# Fitting a helical minibinder to FlgC

An exposed, oily protein surface poses an awkward chemical problem: a partner must displace water and match its contours without stranding nearby polar groups. The site on FlgC, a flagellar basal body rod protein from Buchnera aphidicola, was such a surface, built largely of nonpolar helical residues with charges along the edge.

The target sequence: MSLFGILDIVGSAMDAQIKKMLTFSSNIANAEKFINKNGQFSPYVSKKVILKPDTKFGKYTNGVKVDKIINNPSPFKVVYNPDSPLANSKGYAPTSNVNIISEMIHNISTSHDYQADAAIINTIKYMILKTLSVGS

The starting binder, 74 residues long: SEEETRAILREFQVYEDRLLSGDAEARQQAVEESFDLLRRYLREGDPATRAAVREAWDRFLGELLIRALERLAQ

All structures and outcomes here were model predictions, and none was checked by experiment. Every substitution was made in the binder, and each mutant was built from, and compared with, the best design so far, called the working design.

## Ala35 and Glu64

The first mutant had alanine in place of Phe35 and glutamate in place of Leu64. Phe35 had rested on target Met127, Lys130 and Val134, and Leu64 on target Ile124 and Met127.

With this pair included, the binder was predicted to underperform the starting design, which stayed. No reliable complex emerged. Losing an aromatic ring and pressing a charge against nonpolar residues were both plausible causes.

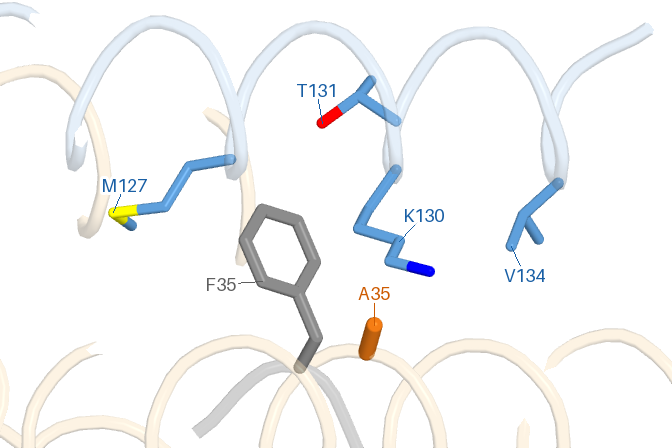
Alanine in place of Phe35, with the old side chain gray, the new one orange, and target Met127, Lys130, Thr131 and Val134 blue. In every panel, a dashed line is a polar contact in that particular model; the text follows the consensus of the predictions, so the two can differ.

## Ile69 and Met72

Isoleucine went in place of Leu69, which had touched target Ile9, and methionine in place of Leu72, which had covered target Ala13, Gln17, Asp117 and Ile121.

Per the model, the pair probably raised affinity, and this mutant became the working design. Ile69 still met Ile9. Met72 traded packing against Gln17 for target Met14, while keeping a backbone hydrogen bond to Gln17. Flexible methionine may have settled better between the target's helices, though either substitution could have supplied the gain.

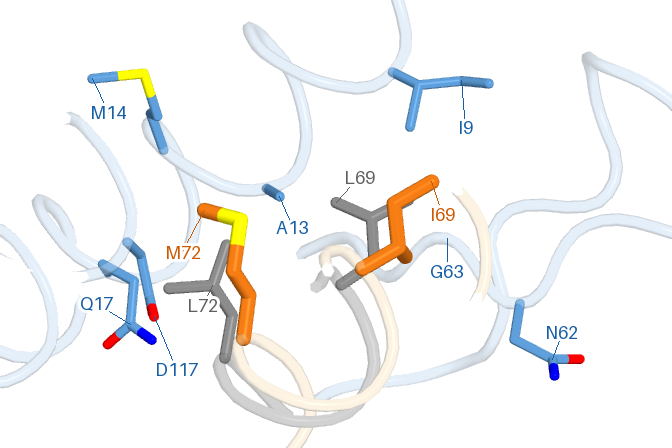
Isoleucine in place of Leu69 and methionine in place of Leu72, near target Ile9, Ala13, Met14, Gln17 and Asp117.

## Ile58 and Lys67

This mutant carried isoleucine in place of Asp58 and lysine in place of Arg67. Neither original residue had a lasting contact with FlgC.

The mutant was expected to lose much affinity and was set aside. Its placement on the target was uncertain, and the earlier contacts offered no explanation.

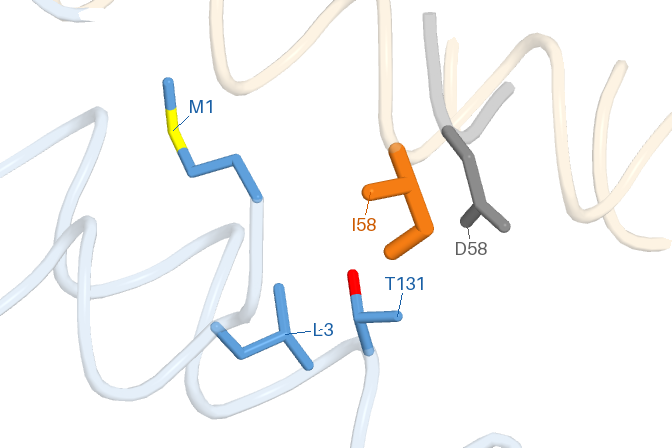
Isoleucine in place of Asp58, near target Met1, Leu3 and Thr131.

## Ile58 and Glu66

Isoleucine in place of Asp58 was next paired with glutamate in place of Ile66, another residue without a steady target contact.

Modelling suggested far better binding, and both substitutions entered the working design. Ile58 reached target Leu3, while Glu66 made no stable contact. Binder Leu65 gained packing on target Ile9 and Val10, Ile69 shifted from target Ile9 to Ala13, and Glu70 lost its hydrogen bond to target Asn62.

Ile58 may have extended the nonpolar interface, and glutamate may have suited a position away from the target. Since Ile58 had also appeared in the preceding mutant, its partner evidently mattered, and it could not take sole credit.

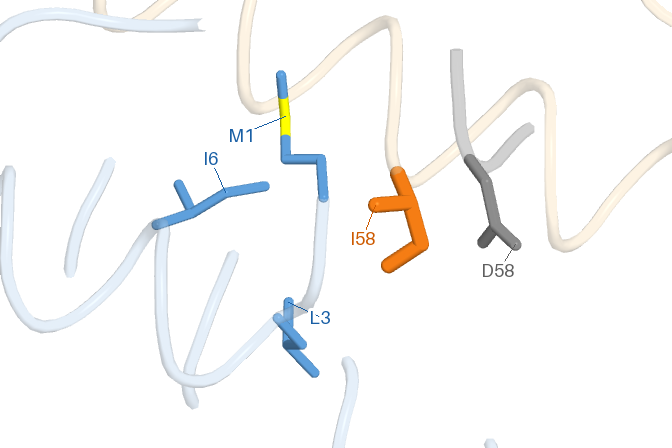
Isoleucine in place of Asp58, near target Met1, Leu3 and Ile6.

## Arg72

Arginine was tried in place of Met72, which by now lay against target Ala13, Ala16, Gln17, Leu51, Asp117 and Ile121, with a backbone hydrogen bond to target Lys20.

As long as arginine was present, the binder was predicted to fall far short of the working design, so methionine stayed. No dependable pose was found. Although Asp117 offered an opposite charge, burying arginine in this partly nonpolar pocket probably cost too much.

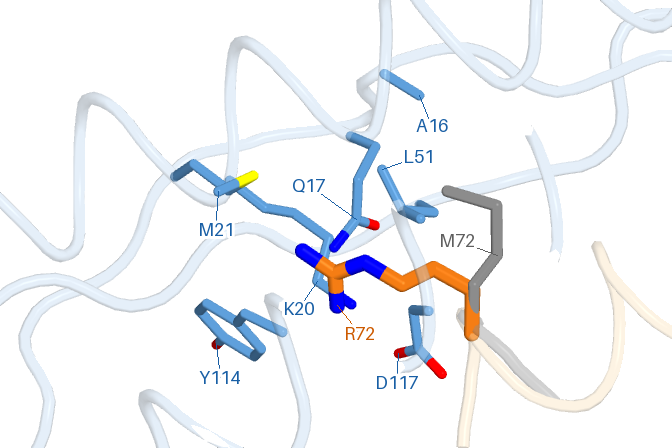
Arginine in place of Met72, overlaid on the earlier design's pose near target Gln17, Lys20, Leu51 and Asp117.

## Asp19 and Tyr61

Aspartate went in place of Leu19 and tyrosine in place of Leu61. Both leucines had touched target Met127, and Leu61 had also reached target Ile128.

According to the model, the pair probably lowered affinity sharply, and it was dropped. The binding mode was unresolved. Either a carboxylate beside Met127 or a bulky ring in leucine's space could have disrupted the packing.

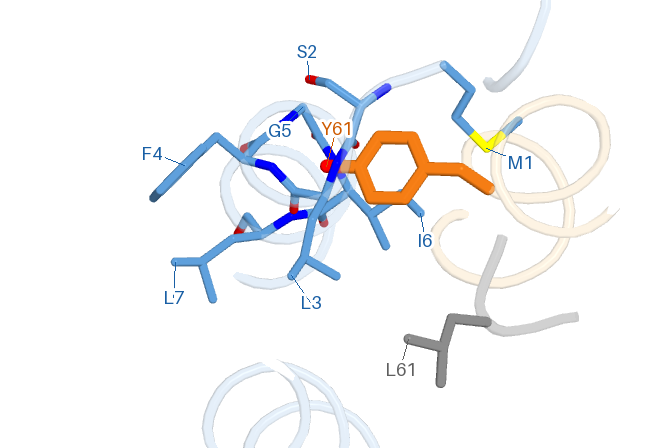
Tyrosine in place of Leu61, overlaid on the earlier design's pose near target Leu3, Phe4, Ile6 and Leu7.

## Leu69

Leucine returned in place of Ile69, which had been sitting on target Ala13 and Val64.

The mutant was predicted to lose considerable affinity, so isoleucine remained. Leucine touched the same partners, but binder Leu65 lost target Ile124, Met72 lost target Ala16, and Ala73 lost target Leu51. Isoleucine branches closer to the backbone than leucine, and that shape may have helped seat the whole third helix.

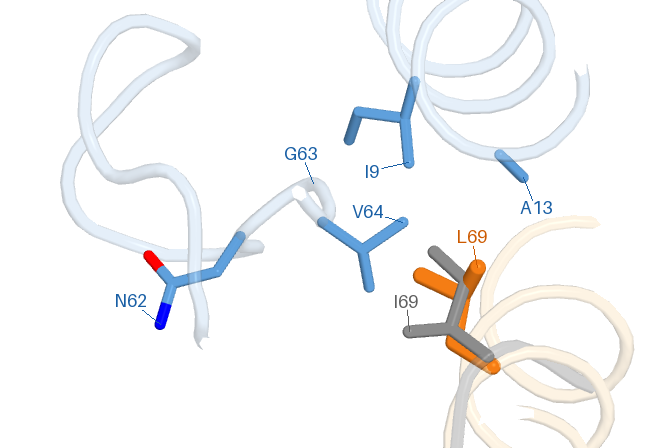
Leucine in place of Ile69, near target Ile9, Ala13 and Val64.

## His35 and Phe64

This mutant had histidine in place of Phe35 and phenylalanine in place of Leu64. The originals had flanked target Met127, with Phe35 also on target Lys130 and Val134, and Leu64 on target Ile124.

The calculations suggested much poorer binding, and neither substitution was kept. The complex could not be modelled with confidence. Histidine may have been too polar, or phenylalanine too large.

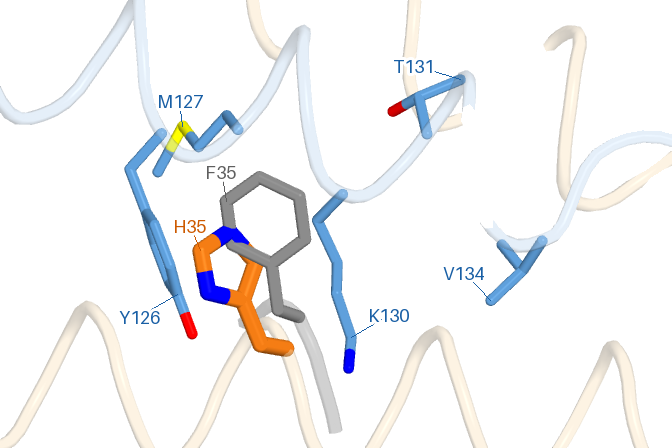
Histidine in place of Phe35, near target Tyr126, Met127, Lys130 and Val134.

## Arg69

Arginine was introduced in place of Ile69, the residue covering target Ala13 and Val64.

With arginine there, the binder was expected to trail the working design by a wide margin, and isoleucine was retained. Arg69 lay instead along target Ile9, Val10 and Asn62. Binder Leu65 slid from Ile9 and Val10 toward target Leu7, while Met72 exchanged target Ala16 for Met14. As with leucine, a different shape at 69 seemed to unsettle its neighbors.

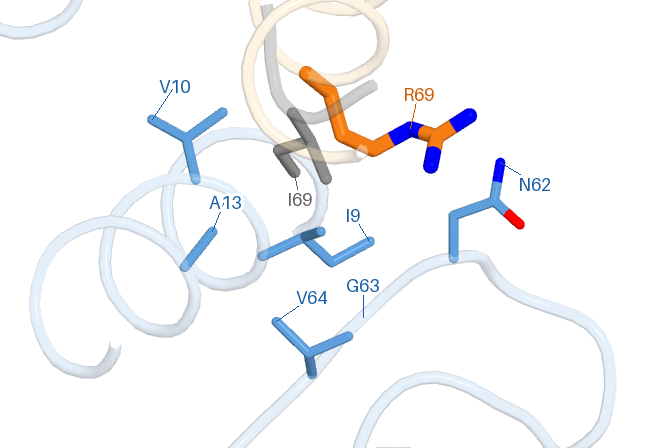
Arginine in place of Ile69, near target Ile9, Val10, Ala13 and Asn62.

## Leu35 and Phe65

Leucine went in place of Phe35, which had touched target Met127, Lys130 and Val134, and phenylalanine in place of Leu65, which had touched target Ile6, Ile9, Val10 and Ile124.

Per the model, affinity probably fell steeply, so the working design stood. There was no trustworthy pose to inspect. Both positions stayed nonpolar, pointing to fit as the difficulty: perhaps too little surface at 35 or too much bulk at 65.

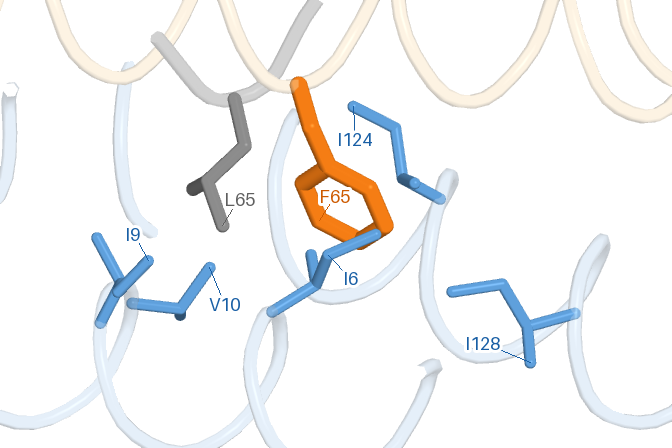
Phenylalanine in place of Leu65, near target Ile6, Ile9, Val10 and Ile124.

## Ile65

Isoleucine was tested in place of Leu65, which had nestled among target Ile6, Ile9, Val10 and Ile124.

This mutant was predicted to gain affinity and became the working design. Ile65 kept Ile9, Val10 and Ile124 but gave up Ile6. No added contact explained the gain, although the differently branched side chain may have fitted more snugly.

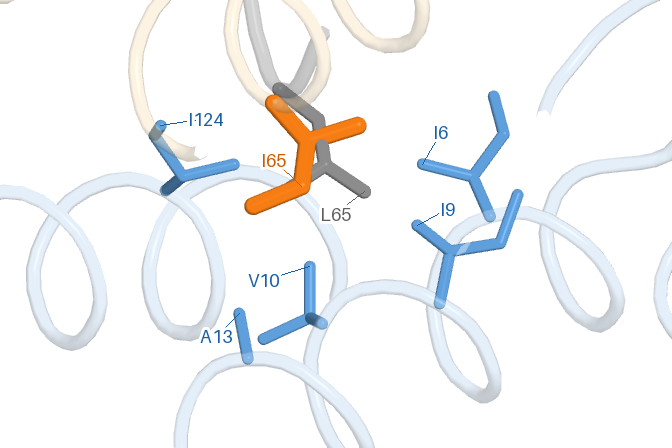
Isoleucine in place of Leu65, near target Ile6, Ile9, Val10 and Ile124.

## Lys71 and Trp72

Lysine went in place of Arg71, now only grazing target Asp117 and Ile120, and tryptophan in place of Met72, which filled the pocket between target Ala13, Leu51 and Ile121.

Modelling indicated far weaker binding, and the pair was discarded. Lys71 merely brushed Ile120. Trp72 hydrogen-bonded to Asp117 and kept Ala13 and Ile121, but lost target Ala16, Gln17 and Leu51, along with the backbone bond to target Lys20. The rigid ring may have fitted poorly, though lysine could have contributed.

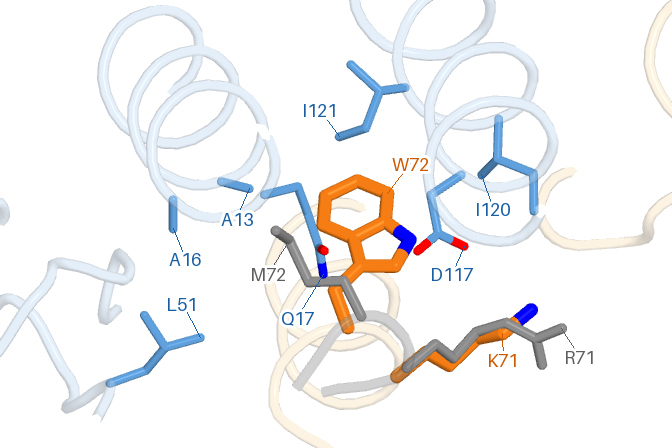
Lysine in place of Arg71 and tryptophan in place of Met72, near target Ala13, Asp117, Ile120 and Ile121.

## Lys39 and Phe61

This mutant had lysine in place of Arg39, which had sat near the like charge of target Lys130, and phenylalanine in place of Leu61, which had contacted target Met127 and Ile128.

While it carried both, the binder was predicted to do much worse, so neither was adopted. Its pose was uncertain. Lysine left the positive charge in place, making crowding at 61 the likelier suspect, consistent with the earlier tyrosine mutant.

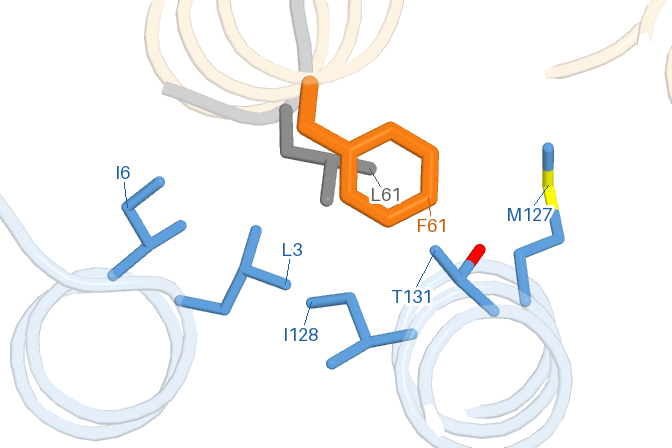
Phenylalanine in place of Leu61, near target Ile6, Met127, Ile128 and Thr131.

## Phe27 and Tyr58

Phenylalanine went in place of Arg27, which had lain across target Ala119 and Ile120 and hydrogen-bonded to Thr123. Tyrosine went in place of Ile58, the partner of target Leu3.

By the model's account, affinity probably dropped greatly, and the working design was unchanged. No convincing complex formed. Phenylalanine could not reproduce arginine's hydrogen bond, and tyrosine may have crowded Leu3.

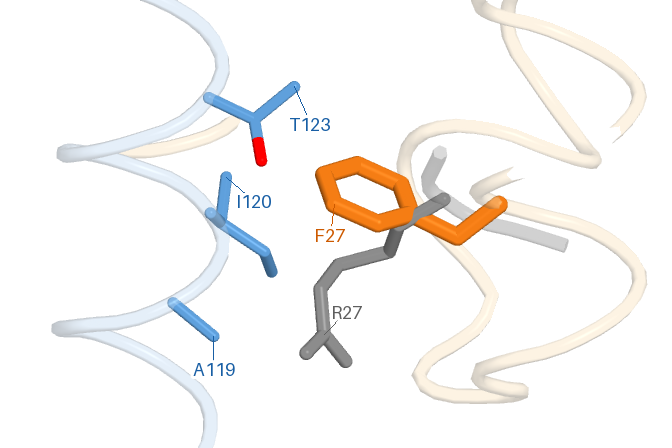
Phenylalanine in place of Arg27, near target Ala119, Ile120 and Thr123.

## Trp20 and Ile73

Tryptophan was put in place of Leu20, which had skimmed target Ile120 and Ile124, and isoleucine in place of Ala73, which had just reached target Leu51.

The mutant was expected to keep roughly the same affinity and was not carried forward. Trp20 packed against Ile120, and Ile73 against target Leu51, Lys52, Pro53 and Val64. However, binder Arg27 shifted its packing from target Ala119 and Ile120 to Thr123, and Met72 lost target Asp117. Gains and losses may have cancelled.

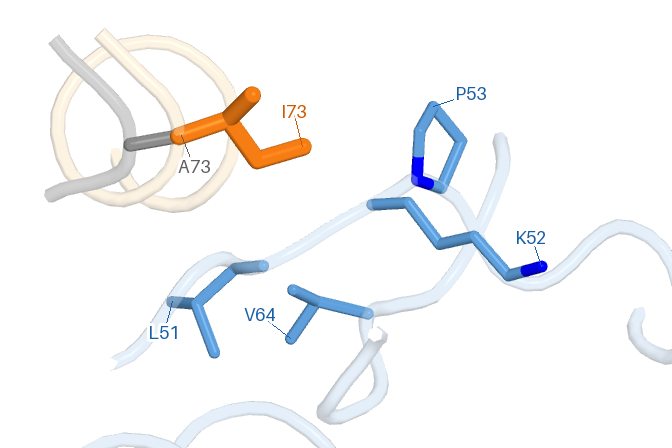
Isoleucine in place of Ala73, near target Leu51, Lys52, Pro53 and Val64.

## Asp58 and Leu72

Two starting residues returned: aspartate in place of Ile58, which had covered target Leu3, and leucine in place of Met72, which had spanned the pocket from target Ala13 to Leu51.

The calculations pointed to much poorer binding, so both reversions were dropped. Asp58 had no steady partner. Leu72 kept target Ala13, Asp117 and Ile121 but no longer packed on Ala16, Gln17 or Leu51, and its backbone bond moved from target Lys20 to Gln17. Reduced coverage at either position could have been responsible.

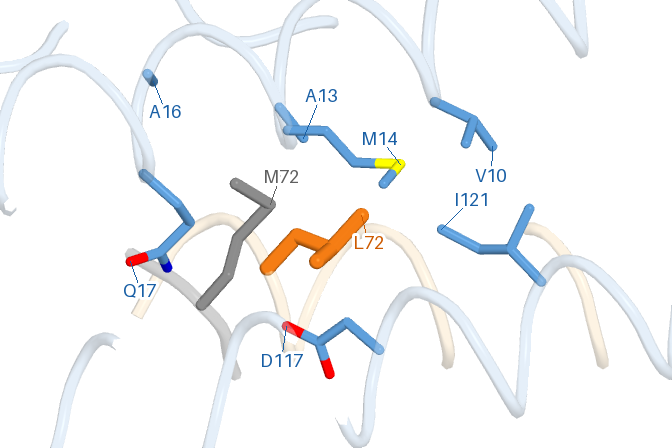
Leucine in place of Met72, near target Ala13, Gln17, Asp117 and Ile121.

## Ile34

Isoleucine was tried in place of Ser34, which had only brushed target Met127.

With it included, the binder was predicted to track the working design closely, and serine stayed. Ile34 hardly reached Met127 either. Binder Arg27 gained packing on target Thr123, while Trp57 lost packing on target Thr131 and Leu61 on target Ile128. Extra hydrocarbon apparently offered little this far from the surface.

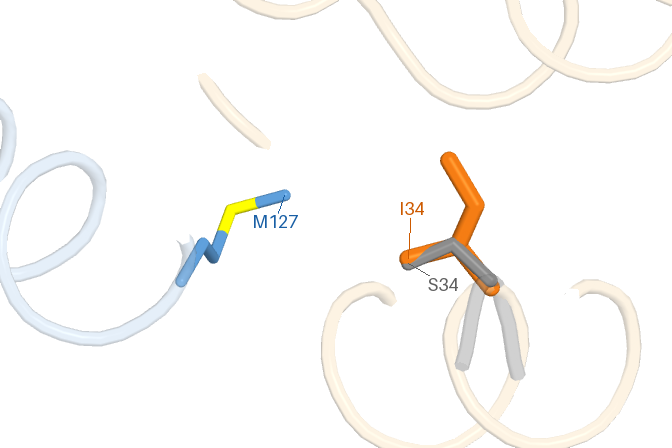
Isoleucine in place of Ser34, near target Met127.

## Val19 and Val64

Valine went in place of both Leu19 and Leu64. Each leucine had leaned on target Met127, and Leu64 also on target Ile124.

Per the model, the pair probably weakened binding severely, and the leucines were kept. The binder had no reliable placement. Shorter side chains may have left gaps around Met127, and valine is also less favorable in helices.

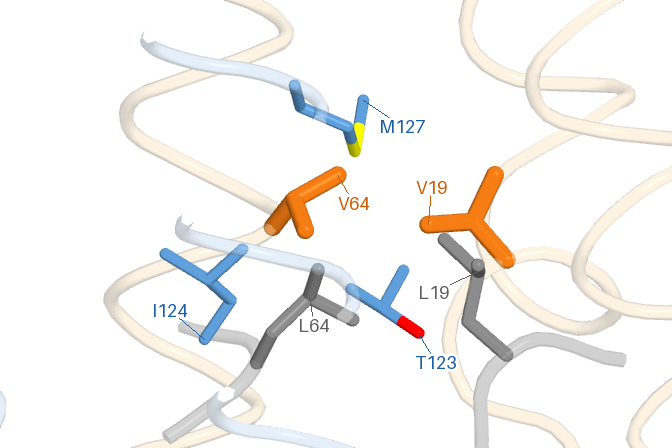
Valine in place of Leu19 and Leu64, near target Thr123, Ile124 and Met127.

## Tyr22 and Trp27

Tyrosine went in place of Gly22, a loop residue grazing target Ala116 and Ile120, and tryptophan in place of Arg27, which had packed on target Ala119 and Ile120 and bonded to Thr123.

The mutant was predicted to lose much affinity and was set aside. Its pose remained unclear. The loop may have needed glycine's flexibility, or a ring at 27 may again have been a poor stand-in for arginine.

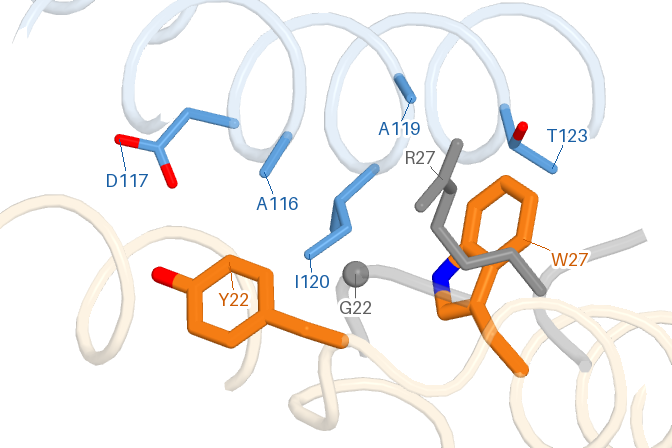
Tyrosine in place of Gly22 and tryptophan in place of Arg27, near target Ala116, Ala119, Ile120 and Thr123.

## The resulting binder

The best design overall was the Ile65 mutant: SEEETRAILREFQVYEDRLLSGDAEARQQAVEESFDLLRRYLREGDPATRAAVREAWIRFLGELIERAIERMAQ

It differed from the start at Ile58, Ile65, Glu66, Ile69 and Met72, all in the third helix. It was predicted to bind far better, with a confidently modelled interface.

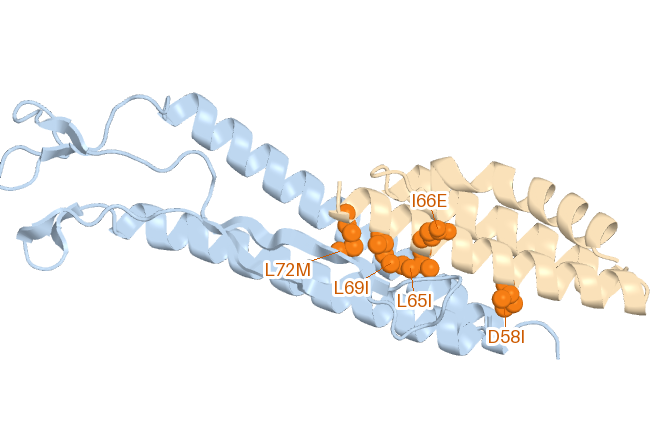
The whole final complex, with the target pale blue, the binder pale orange and the side chains that differ from the start as orange spheres.

## What FlgC asked of a binder

The predictions favored a closely fitted nonpolar ring around target Met127, supplied by binder Leu19, Val31, Phe35, Trp57, Leu61 and Leu64. Hydrogen bonds from binder Arg27 to target Thr123 and from Trp57 to target Thr131 bordered it. Every mutant altering Leu19, Arg27, Phe35, Leu61 or Leu64 fared worse, although each carried two substitutions, leaving individual blame uncertain.

Along the third helix, the predictions favored isoleucine at 65, against target Ile9, Val10 and Ile124, and at 69, against target Ala13, Gly63 and Val64. Position 72 was best served by flexible, uncharged methionine reaching toward target Leu51. Ile58 over target Leu3 was favored in company with Glu66.

The modelling argued against arginine at 69 or 72 and against leucine at 69. Less directly, it discouraged aromatic rings at 27, 61, 64, 65 and 72, and charged or shortened side chains around Met127. Added bulk at 20, 34 and 73 brought no predicted gain, suggesting that side-chain shape within the existing interface mattered more than enlarging it at those edges.